The target is UTP pyrophosphatase from Pseudomonadota.

Target sequence: MRFLGGYPPGVLDQVRELAAAGKLGEHISRRYPDQHGVQSDRALYDYASELKQEFLRSAPPLHKVGYDARLDTAHKALGLHTAISRVQGGKLKAKKEIRVASLFKEAPSEFLRMIVVHELAHLKESDHNKAFYRLCEHMEPRYHQLEFDTRLWLAWRELERGST

Starting nanobody, numbered sequentially along the chain: EVQLVESGGGLVQPGGSLRLSCAASDYEFSYYTLGWYRQAPGKGREFVAAISMSDITKYADSVKGRFTISRDNSKNTVYLQMNSLRAEDTAVYYCAASHEYIGLRRYWGQGTQVTVSS

Backbone model:
């Protein structure tokens, strides 16, 4: 799985087992049955602003928040590939913007929370260093599990598109 | 193919202490969520404690404040320190391991008997 690089071999073997059994979608939907209503740029701004006020009051003000369909390839949708996206389509000064791949409109509510938390952490930390992940964990203790499951969800969506 | 071997069980008086150990023979030990479960005679296996690969712990309500789980990745070993033992803690204690993130397989030890009796 291309999006699961860096996870332990035993984890990847279990992912391949689920994929081979055709159970990736069932695995995700059983764990994350809830959809969200954050379906517009305004709703996303309000969502991100509420989290920022709760956890990151000292961080710089949000300038812009919105969905962006140009981020809807799997490698661009995750914050791990934000540096690639900045090189391809953004400037360092654009850190005062939060852009979320539009595919997250279709995601479980927990996956939207994960990616918004990821982008909010970039208000204080530009690199994916220890301090960045500590901010993510502070805002969402499940952060690392949710990132993994989001990557799994993206891999599943890629498999479904390839099969049609 | 995780092999788990528990030790440290025995007979102890109420209020006493025991320390259980579980040694693993697997190079992926540092990537596991590790746990302890217990099974009293005639009862189902119940959760006691777990520790993630990043040392985040969880405890059953019945043991909070009395039991402490820890791990030593250099020794491939997980521990359960049991203090203030009670008769209801009498059970076979099992070590368990599963990979972090996605735990389709759970590996079990053979168990070690803990008996709390005056």
């Amino acid at each position: 799985m291309r999006f699961l690089g860096g996870y332990p071999p035993g984890v990847l073997d279990q992912v391949r087992e689920l994929a081979a059994a055709g159970k990736l979608g069932e695995h995700i939907s059983r764990r994350y049955p809830d959809q969200h209503g954050v379906q517009s740029d305004r709703a996303l701004y309000d969502y991100a602003s509420e989290l920022k006020q709760e956890f990151l009051r000292s961080a710089p003000p949000l300038h812009k928040v919105g969905y962006d369909a140009r981020l809807d390839t799997a490698h661009k949708a995750l914050g791990l590939h934000t540096a690639i996206s900045r090189v391809q389509g953004g400037k360092l000064k654009a850190k005062k913007e939060i852009r979320v791949a539009s595919l997250f409109k279709e995601a479980p509510s927990e996956f939207l929370r994960m990616i918004v938390v990821h982008e909010l952490a970039h208000l204080k930390e530009s690199d994916h260093n220890k301090a960045f992940y500590r901010l993510c964990e502070h805002m969402e203790p499940r952060y690392h599990q949710l990132e993994f499951d989001t990557r799994l969800w993206l891999a599943w969506r890629e498999l479904e598109r390839g099969s049609t | 193919e995780v092999q788990l071997v528990e030790s440290g069980g025995g007979l102890v008086q109420p209020g006493g202490s025991l320390r259980l150990s579980c040694a693993a023979s697997d190079y992926e030990f540092s990537y596991y969520t590790l746990g302890w479960y217990r099974q009293a005679p005639g009862k189902g296996r119940e959760f006691v404690a777990a520790i993630s690969m990043s040392d985040i712990t969880k405890y059953a309500d019945s043991v909070k404040g009395r039991f402490t789980i820890s791990r030593d990745n250099s020794k491939n070993t997980v521990y359960l320190q049991m203090n203030s033992l009670r008769a209801e803690d009498t059970a076979v204690y099992y070590c368990a391991a599963s990979h972090e993130y996605i735990g389709l397989r759970r590996y079990w030890g053979q168990g070690t008997q803990v008996t709390v009796s005056s």

All structures and effects described here come from computational prediction rather than measurement, and real binding may differ.

## Mutant 1: I102M

Under I102M, in the binder's CDR3 loop, binding to the target is predicted to be worse. Neither the starting design nor the mutant can be placed reliably on the target, so no contacts are available to explain the difference. The starting design remains the reference, the best design so far, on which the next mutation is made.

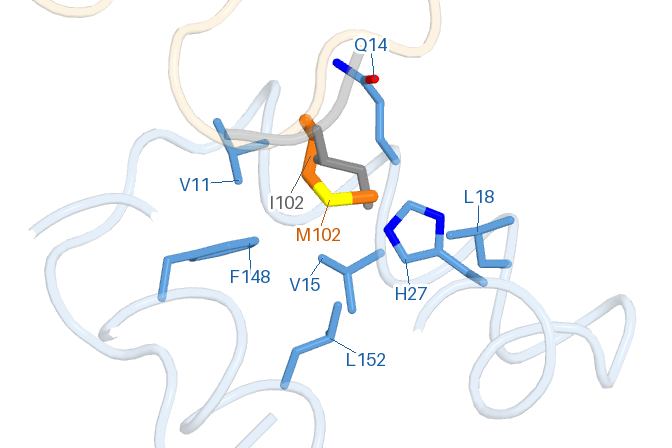
I102M, with the old side chain in gray, the new one in orange, and target residues including Val11, Gln14 and Phe148 in blue. Only one of the repeated predictions is pictured each time, with dashes for its possible hydrogen bonds; only those that persist from model to model count as bonds in the text.

## Mutant 2: H99Y

Were the binder to take on H99Y in CDR3, the expected result would be a large improvement in binding. With His99 the binder has no well-defined position, whereas Tyr99 rests against Gly10 and Val11 in a target helix. Glycine leaves the helix backbone exposed, and a broad aromatic ring plausibly suits this shallow surface beside a valine. H99Y is carried forward into the new reference.

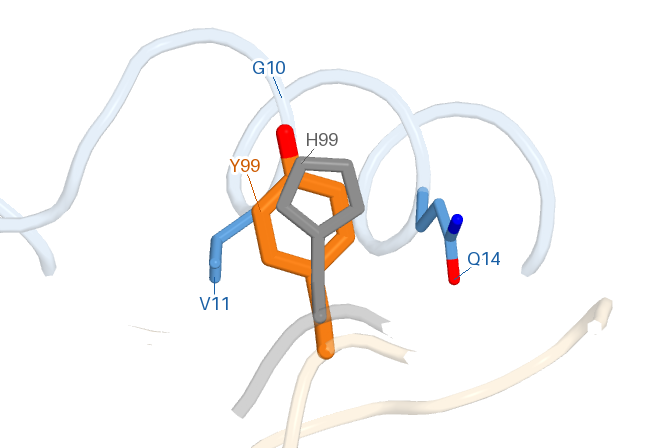
H99Y with target residues Gly10, Val11 and Gln14.

## Mutant 3: I102M with Tyr99 present

Following I102M, the target is predicted to be bound far more weakly than by the reference. The binder's Ile102 sits in a mostly hydrophobic patch formed by target Val11, Gln14, Val15, Leu18 and Phe148. Methionine gives up Val11 and reaches target His27 and Leu152, while binder Tyr107 loses its hydrogen bond to Gln14. The longer, more flexible chain seems to fit less well than compact, branched isoleucine, which is retained.

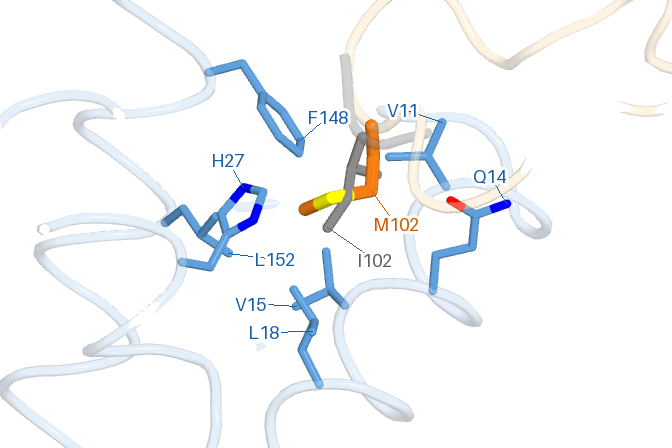
I102M with target residues including Val11, His27 and Leu152.

## Mutant 4: R106L

Introduced into the binder's CDR3, R106L gives a modelled affinity that is compromised. Neither arginine nor leucine touches the target consistently here, and the only new contact is between binder Ile102 and target His27. The contacts offer no clear cause for the loss. Arg106 stays.

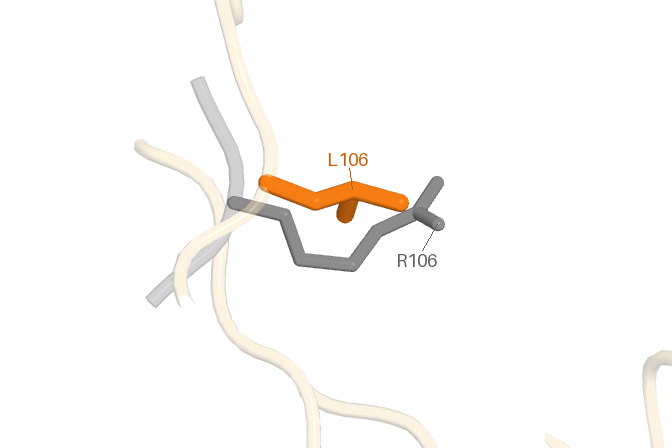
R106L, with no target residue near enough to show.

## Mutant 5: Y32L

For Y32L, in CDR1, the computed result is weaker binding to the target. Position 32 makes no lasting target contact with either side chain, yet the hydrogen bond from binder Tyr107 to target Gln14 disappears. Tyr32 may help support CDR3 from within the nanobody, and it is kept.

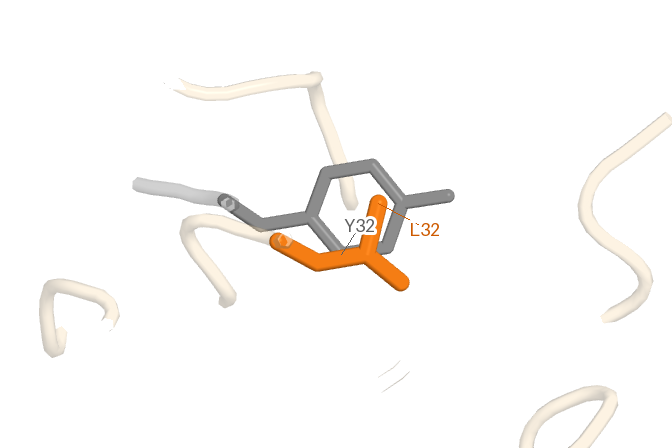
Y32L, with no target residue close enough to appear.

## Mutant 6: R105I

Under R105I, in CDR3, predicted binding is much worse. Arg105 forms a salt bridge with target Glu17, which nonpolar isoleucine cannot replace, and Ile105 finds no stable contact of its own. The binder's neighbouring Arg106 takes over the salt bridge and leans on target Gln14.

Meanwhile, binder Tyr101 leaves target His144, binder Ile102 leaves target Val15, and binder Leu104 loses its backbone hydrogen bond to Gln14. Recruiting the next arginine apparently pulls the loop out of place. The reference keeps Arg105.

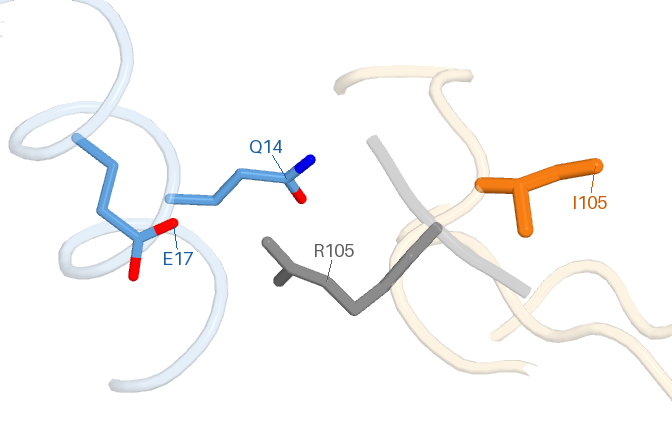
R105I with target residues Gln14 and Glu17.

## Mutant 7: Y107R

Were the binder to take on Y107R in CDR3, the predicted result would be a severe loss of binding. Tyr107 hydrogen-bonds to target Gln14, but arginine makes no persistent contact; elsewhere, binder Ile102 now touches target His27. Although arginine can donate hydrogen bonds, its flexible chain probably cannot position a polar group as the tyrosine ring does. Tyr107 is retained.

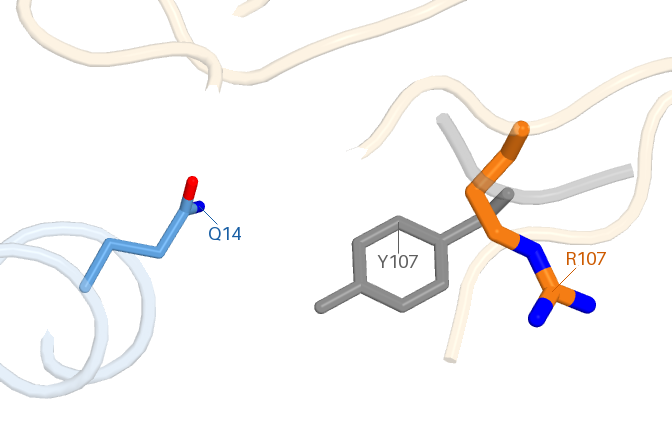
Y107R with target residue Gln14.

## Mutant 8: L104F

Following L104F in CDR3, the target is expected to be bound much less well than by the reference. Leu104 lies against target Gln14, Glu17 and Leu18, and its backbone hydrogen-bonds to Gln14. With phenylalanine, the complex no longer has a reliable predicted arrangement. Both side chains are hydrophobic, so the likely difficulty is fitting a larger, rigid ring so close to the helix. Leu104 stays.

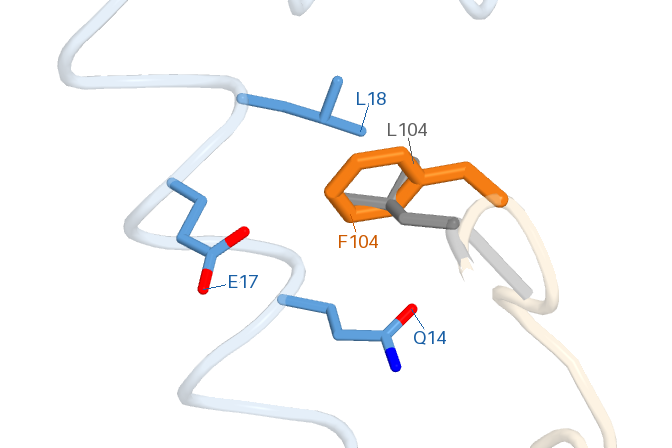
L104F with target residues Gln14, Glu17 and Leu18.

## Mutant 9: E100M

Introduced into CDR3, E100M gives a predicted affinity that is greatly reduced. Glu100 only grazes target Gln145, and methionine instead brushes target Val11. The surrounding contacts change more: binder Tyr101 gains Val11, binder Ile102 exchanges target Val15 for His27, and binder Tyr107 loses its bond to target Gln14. This suggests that Glu100 helps set the shape of the loop. The mutation is discarded.

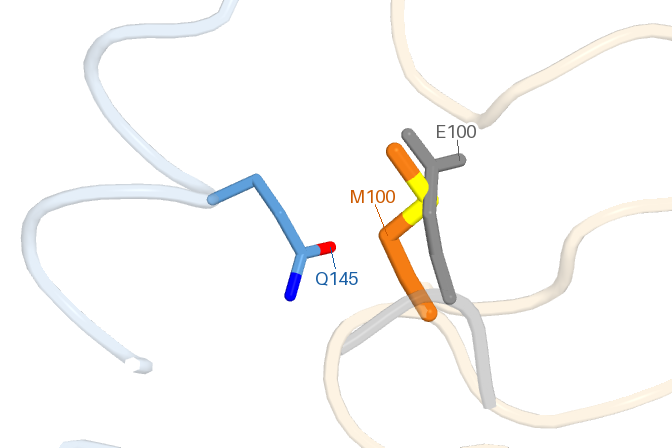
E100M with target residue Gln145.

## Mutant 10: Y99F

For Y99F, the computed outcome is much weaker binding. Phenylalanine covers target Gly10 and Val11 as tyrosine does, but binder Tyr107 no longer hydrogen-bonds to target Gln14. Because the mutation removes only a hydroxyl, that group appears important, perhaps for organizing nearby polar groups, although it has no evident hydrogen-bond partner on the target. Tyr99 is kept.

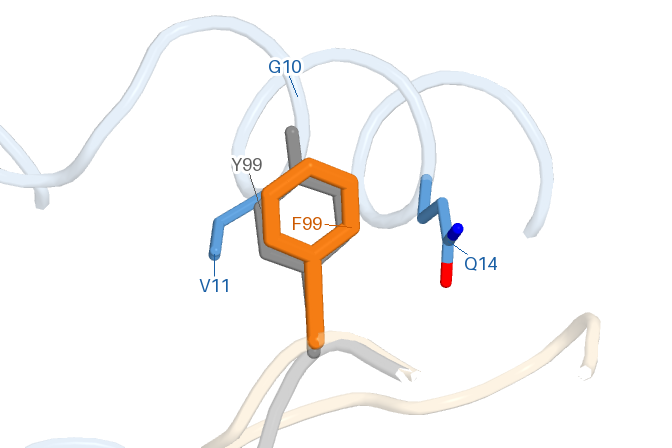
Y99F with target residues Gly10, Val11 and Gln14.

## Mutant 11: Y99S

Under Y99S, modelled binding to the target is far worse. Whereas Tyr99 settles on target Gly10 and Val11, the serine mutant cannot be positioned with confidence. Serine offers a hydroxyl without the reach or packing surface of the ring, so a hydroxyl alone seems insufficient. The reference is unchanged.

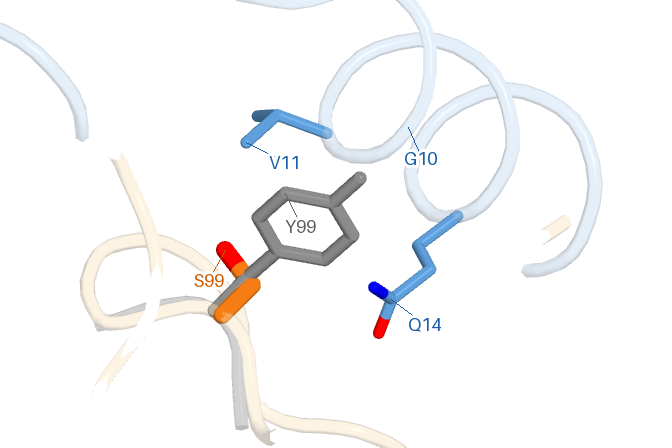
Y99S with target residues Gly10, Val11 and Gln14.

## Mutant 12: Y99M

Were the binder to take on Y99M, a loss of binding would be expected. Methionine preserves contact with target Gly10 and Val11. However, binder Tyr101 trades target His144 for Val11, binder Ile102 picks up target His27, and binder Tyr107 loses its bond to target Gln14.

The penalty is smaller than for phenylalanine, so aromaticity alone does not explain the preference. Tyrosine, which stays, may be favored because it combines bulk with a hydroxyl at its tip.

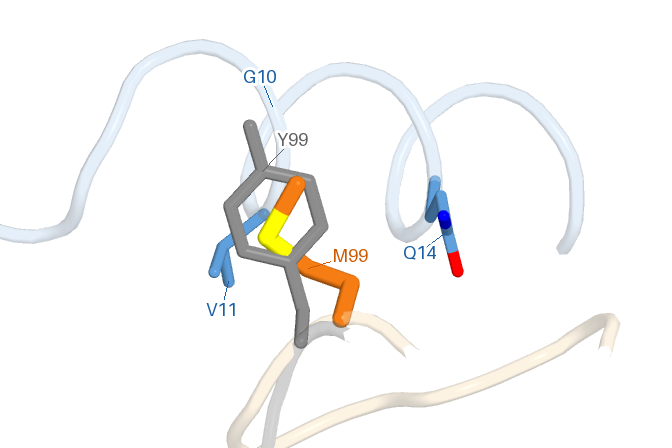
Y99M with target residues Gly10, Val11 and Gln14.

## Mutant 13: R105H

Following R105H, the target is predicted to be bound less well than by the reference. Histidine touches target Gln14 and Glu17, and replaces the salt bridge to Glu17 with a hydrogen bond. Being shorter than arginine and mostly uncharged at neutral pH, it is probably only a partial substitute. That would also explain why it costs less than isoleucine, which offers no polar group. Arg105 remains.

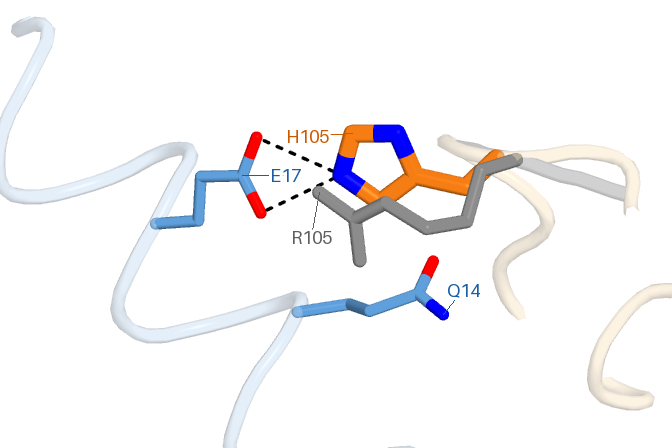
R105H with target residues Gln14 and Glu17.

## Mutant 14: I102F

Introduced into the binder, I102F gives a computed affinity that is severely compromised. Like methionine, phenylalanine loses target Val11 and extends to target His27 and Leu152. Binder Tyr99 also gains contact with target Gln14. Touching more of the target evidently need not mean fitting it better, and the ring may be too large to sit where isoleucine does. Ile102 is retained.

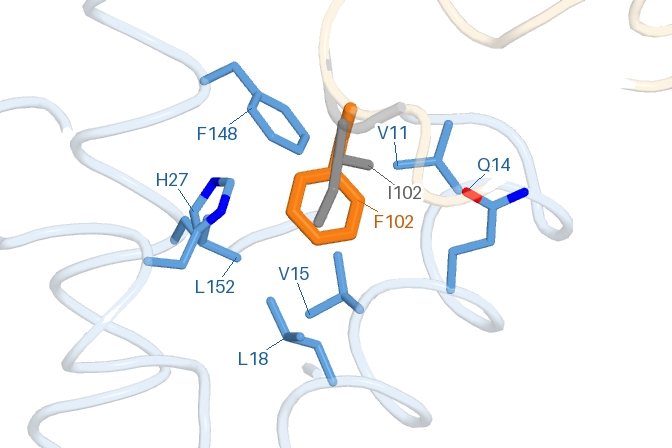
I102F with target residues including Val11, His27, Phe148 and Leu152.

## Mutant 15: I102L

For I102L, weaker binding to the target is computed. Leucine gains a backbone hydrogen bond to target Gln14, but it too exchanges target Val11 for His27. Binder Leu104 loses contact with target Glu17, and binder Tyr107 loses its bond to Gln14.

Leucine matches isoleucine in size and is penalized less than methionine or phenylalanine, which suggests that both size and branching close to the backbone matter. The reference keeps Ile102.

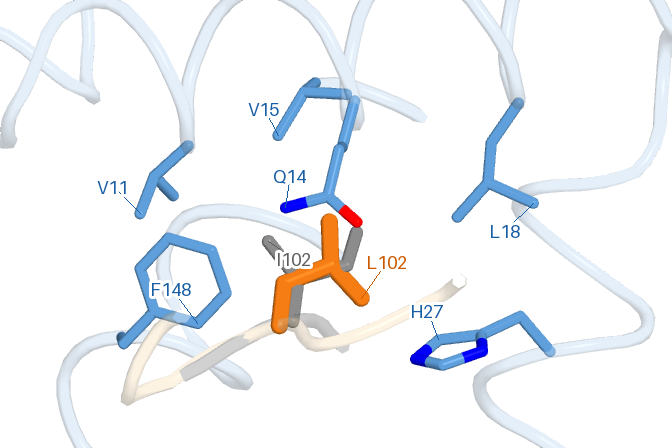
I102L with target residues including Val11, Gln14 and His27.

## Mutant 16: D55G

Under D55G, in CDR2, binding to the target is predicted to be better. Neither aspartate nor glycine makes sustained contact with the target, so the contacts do not account for the gain. Glycine removes a negative charge and permits backbone angles that other residues disfavor, either of which might help indirectly. D55G joins H99Y in the reference.

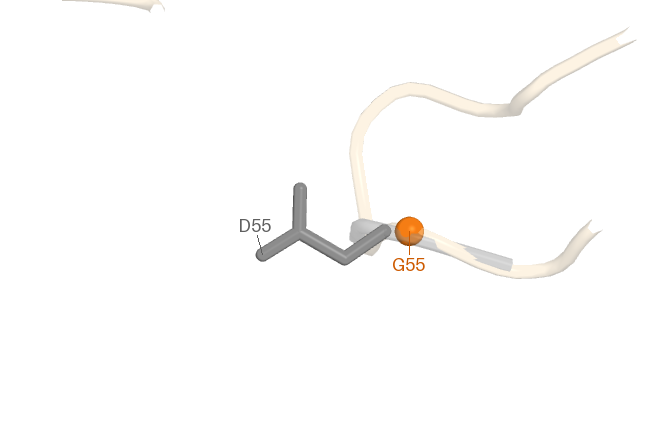
D55G, with no target residue near enough to show.

## Mutant 17: E100D

Were the binder to take on E100D, the expected result would be a large loss of binding. Aspartate, like glutamate, only skims target Gln145, leaving the loss unexplained by contacts. Aspartate keeps the charge and methionine roughly keeps the length, yet both fare badly, so the position may need the two properties together. Glu100 stays.

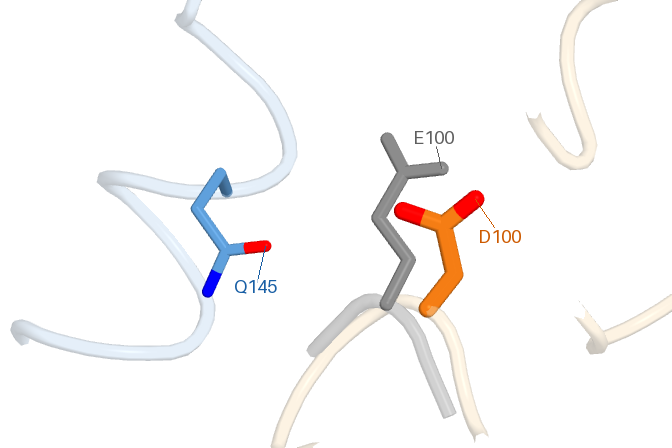
E100D with target residue Gln145.

## The resulting design

The best design overall carries H99Y and D55G. It is predicted to bind far better than the starting nanobody, and its interface is modelled with confidence.

Final sequence: EVQLVESGGGLVQPGGSLRLSCAASDYEFSYYTLGWYRQAPGKGREFVAAISMSGITKYADSVKGRFTISRDNSKNTVYLQMNSLRAEDTAVYYCAASYEYIGLRRYWGQGTQVTVSS

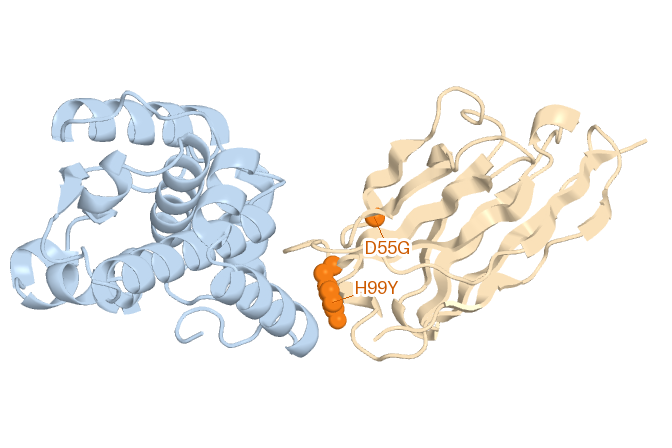
The final complex, with the target in pale blue, the binder in pale orange and the side chains that differ from the start as orange spheres.

The predictions favor a binder that lays CDR3 against the target helix running through Gly10 to Leu18. They call for tyrosine at binder position 99 over target Gly10 and Val11, and for compact isoleucine at 102 in the patch around target Val11, Val15, Leu18 and Phe148. They also favor leucine at 104 against the helix, a long, positively charged arginine at 105 facing target Glu17, and tyrosine at 107 to hydrogen-bond with target Gln14.

Other binder residues extend the modelled interface, though their preferences are untested. Tyr101 contacts target Tyr7, His144, Gln145 and Phe148, with a backbone hydrogen bond to Gln145. In CDR1, Glu28 and Tyr31 meet target Pro8, and Glu28 hydrogen-bonds to the backbone of target Gly10.

The predictions disfavor bulkier side chains at binder positions 102 and 104, removal of the charge at 105, and even conservative mutations such as Y99F, E100D and I102L. Little or no contact does not make a binder position free to change: glycine is preferred at 55, while Tyr32, Glu100 and Arg106 fare better than every replacement tried.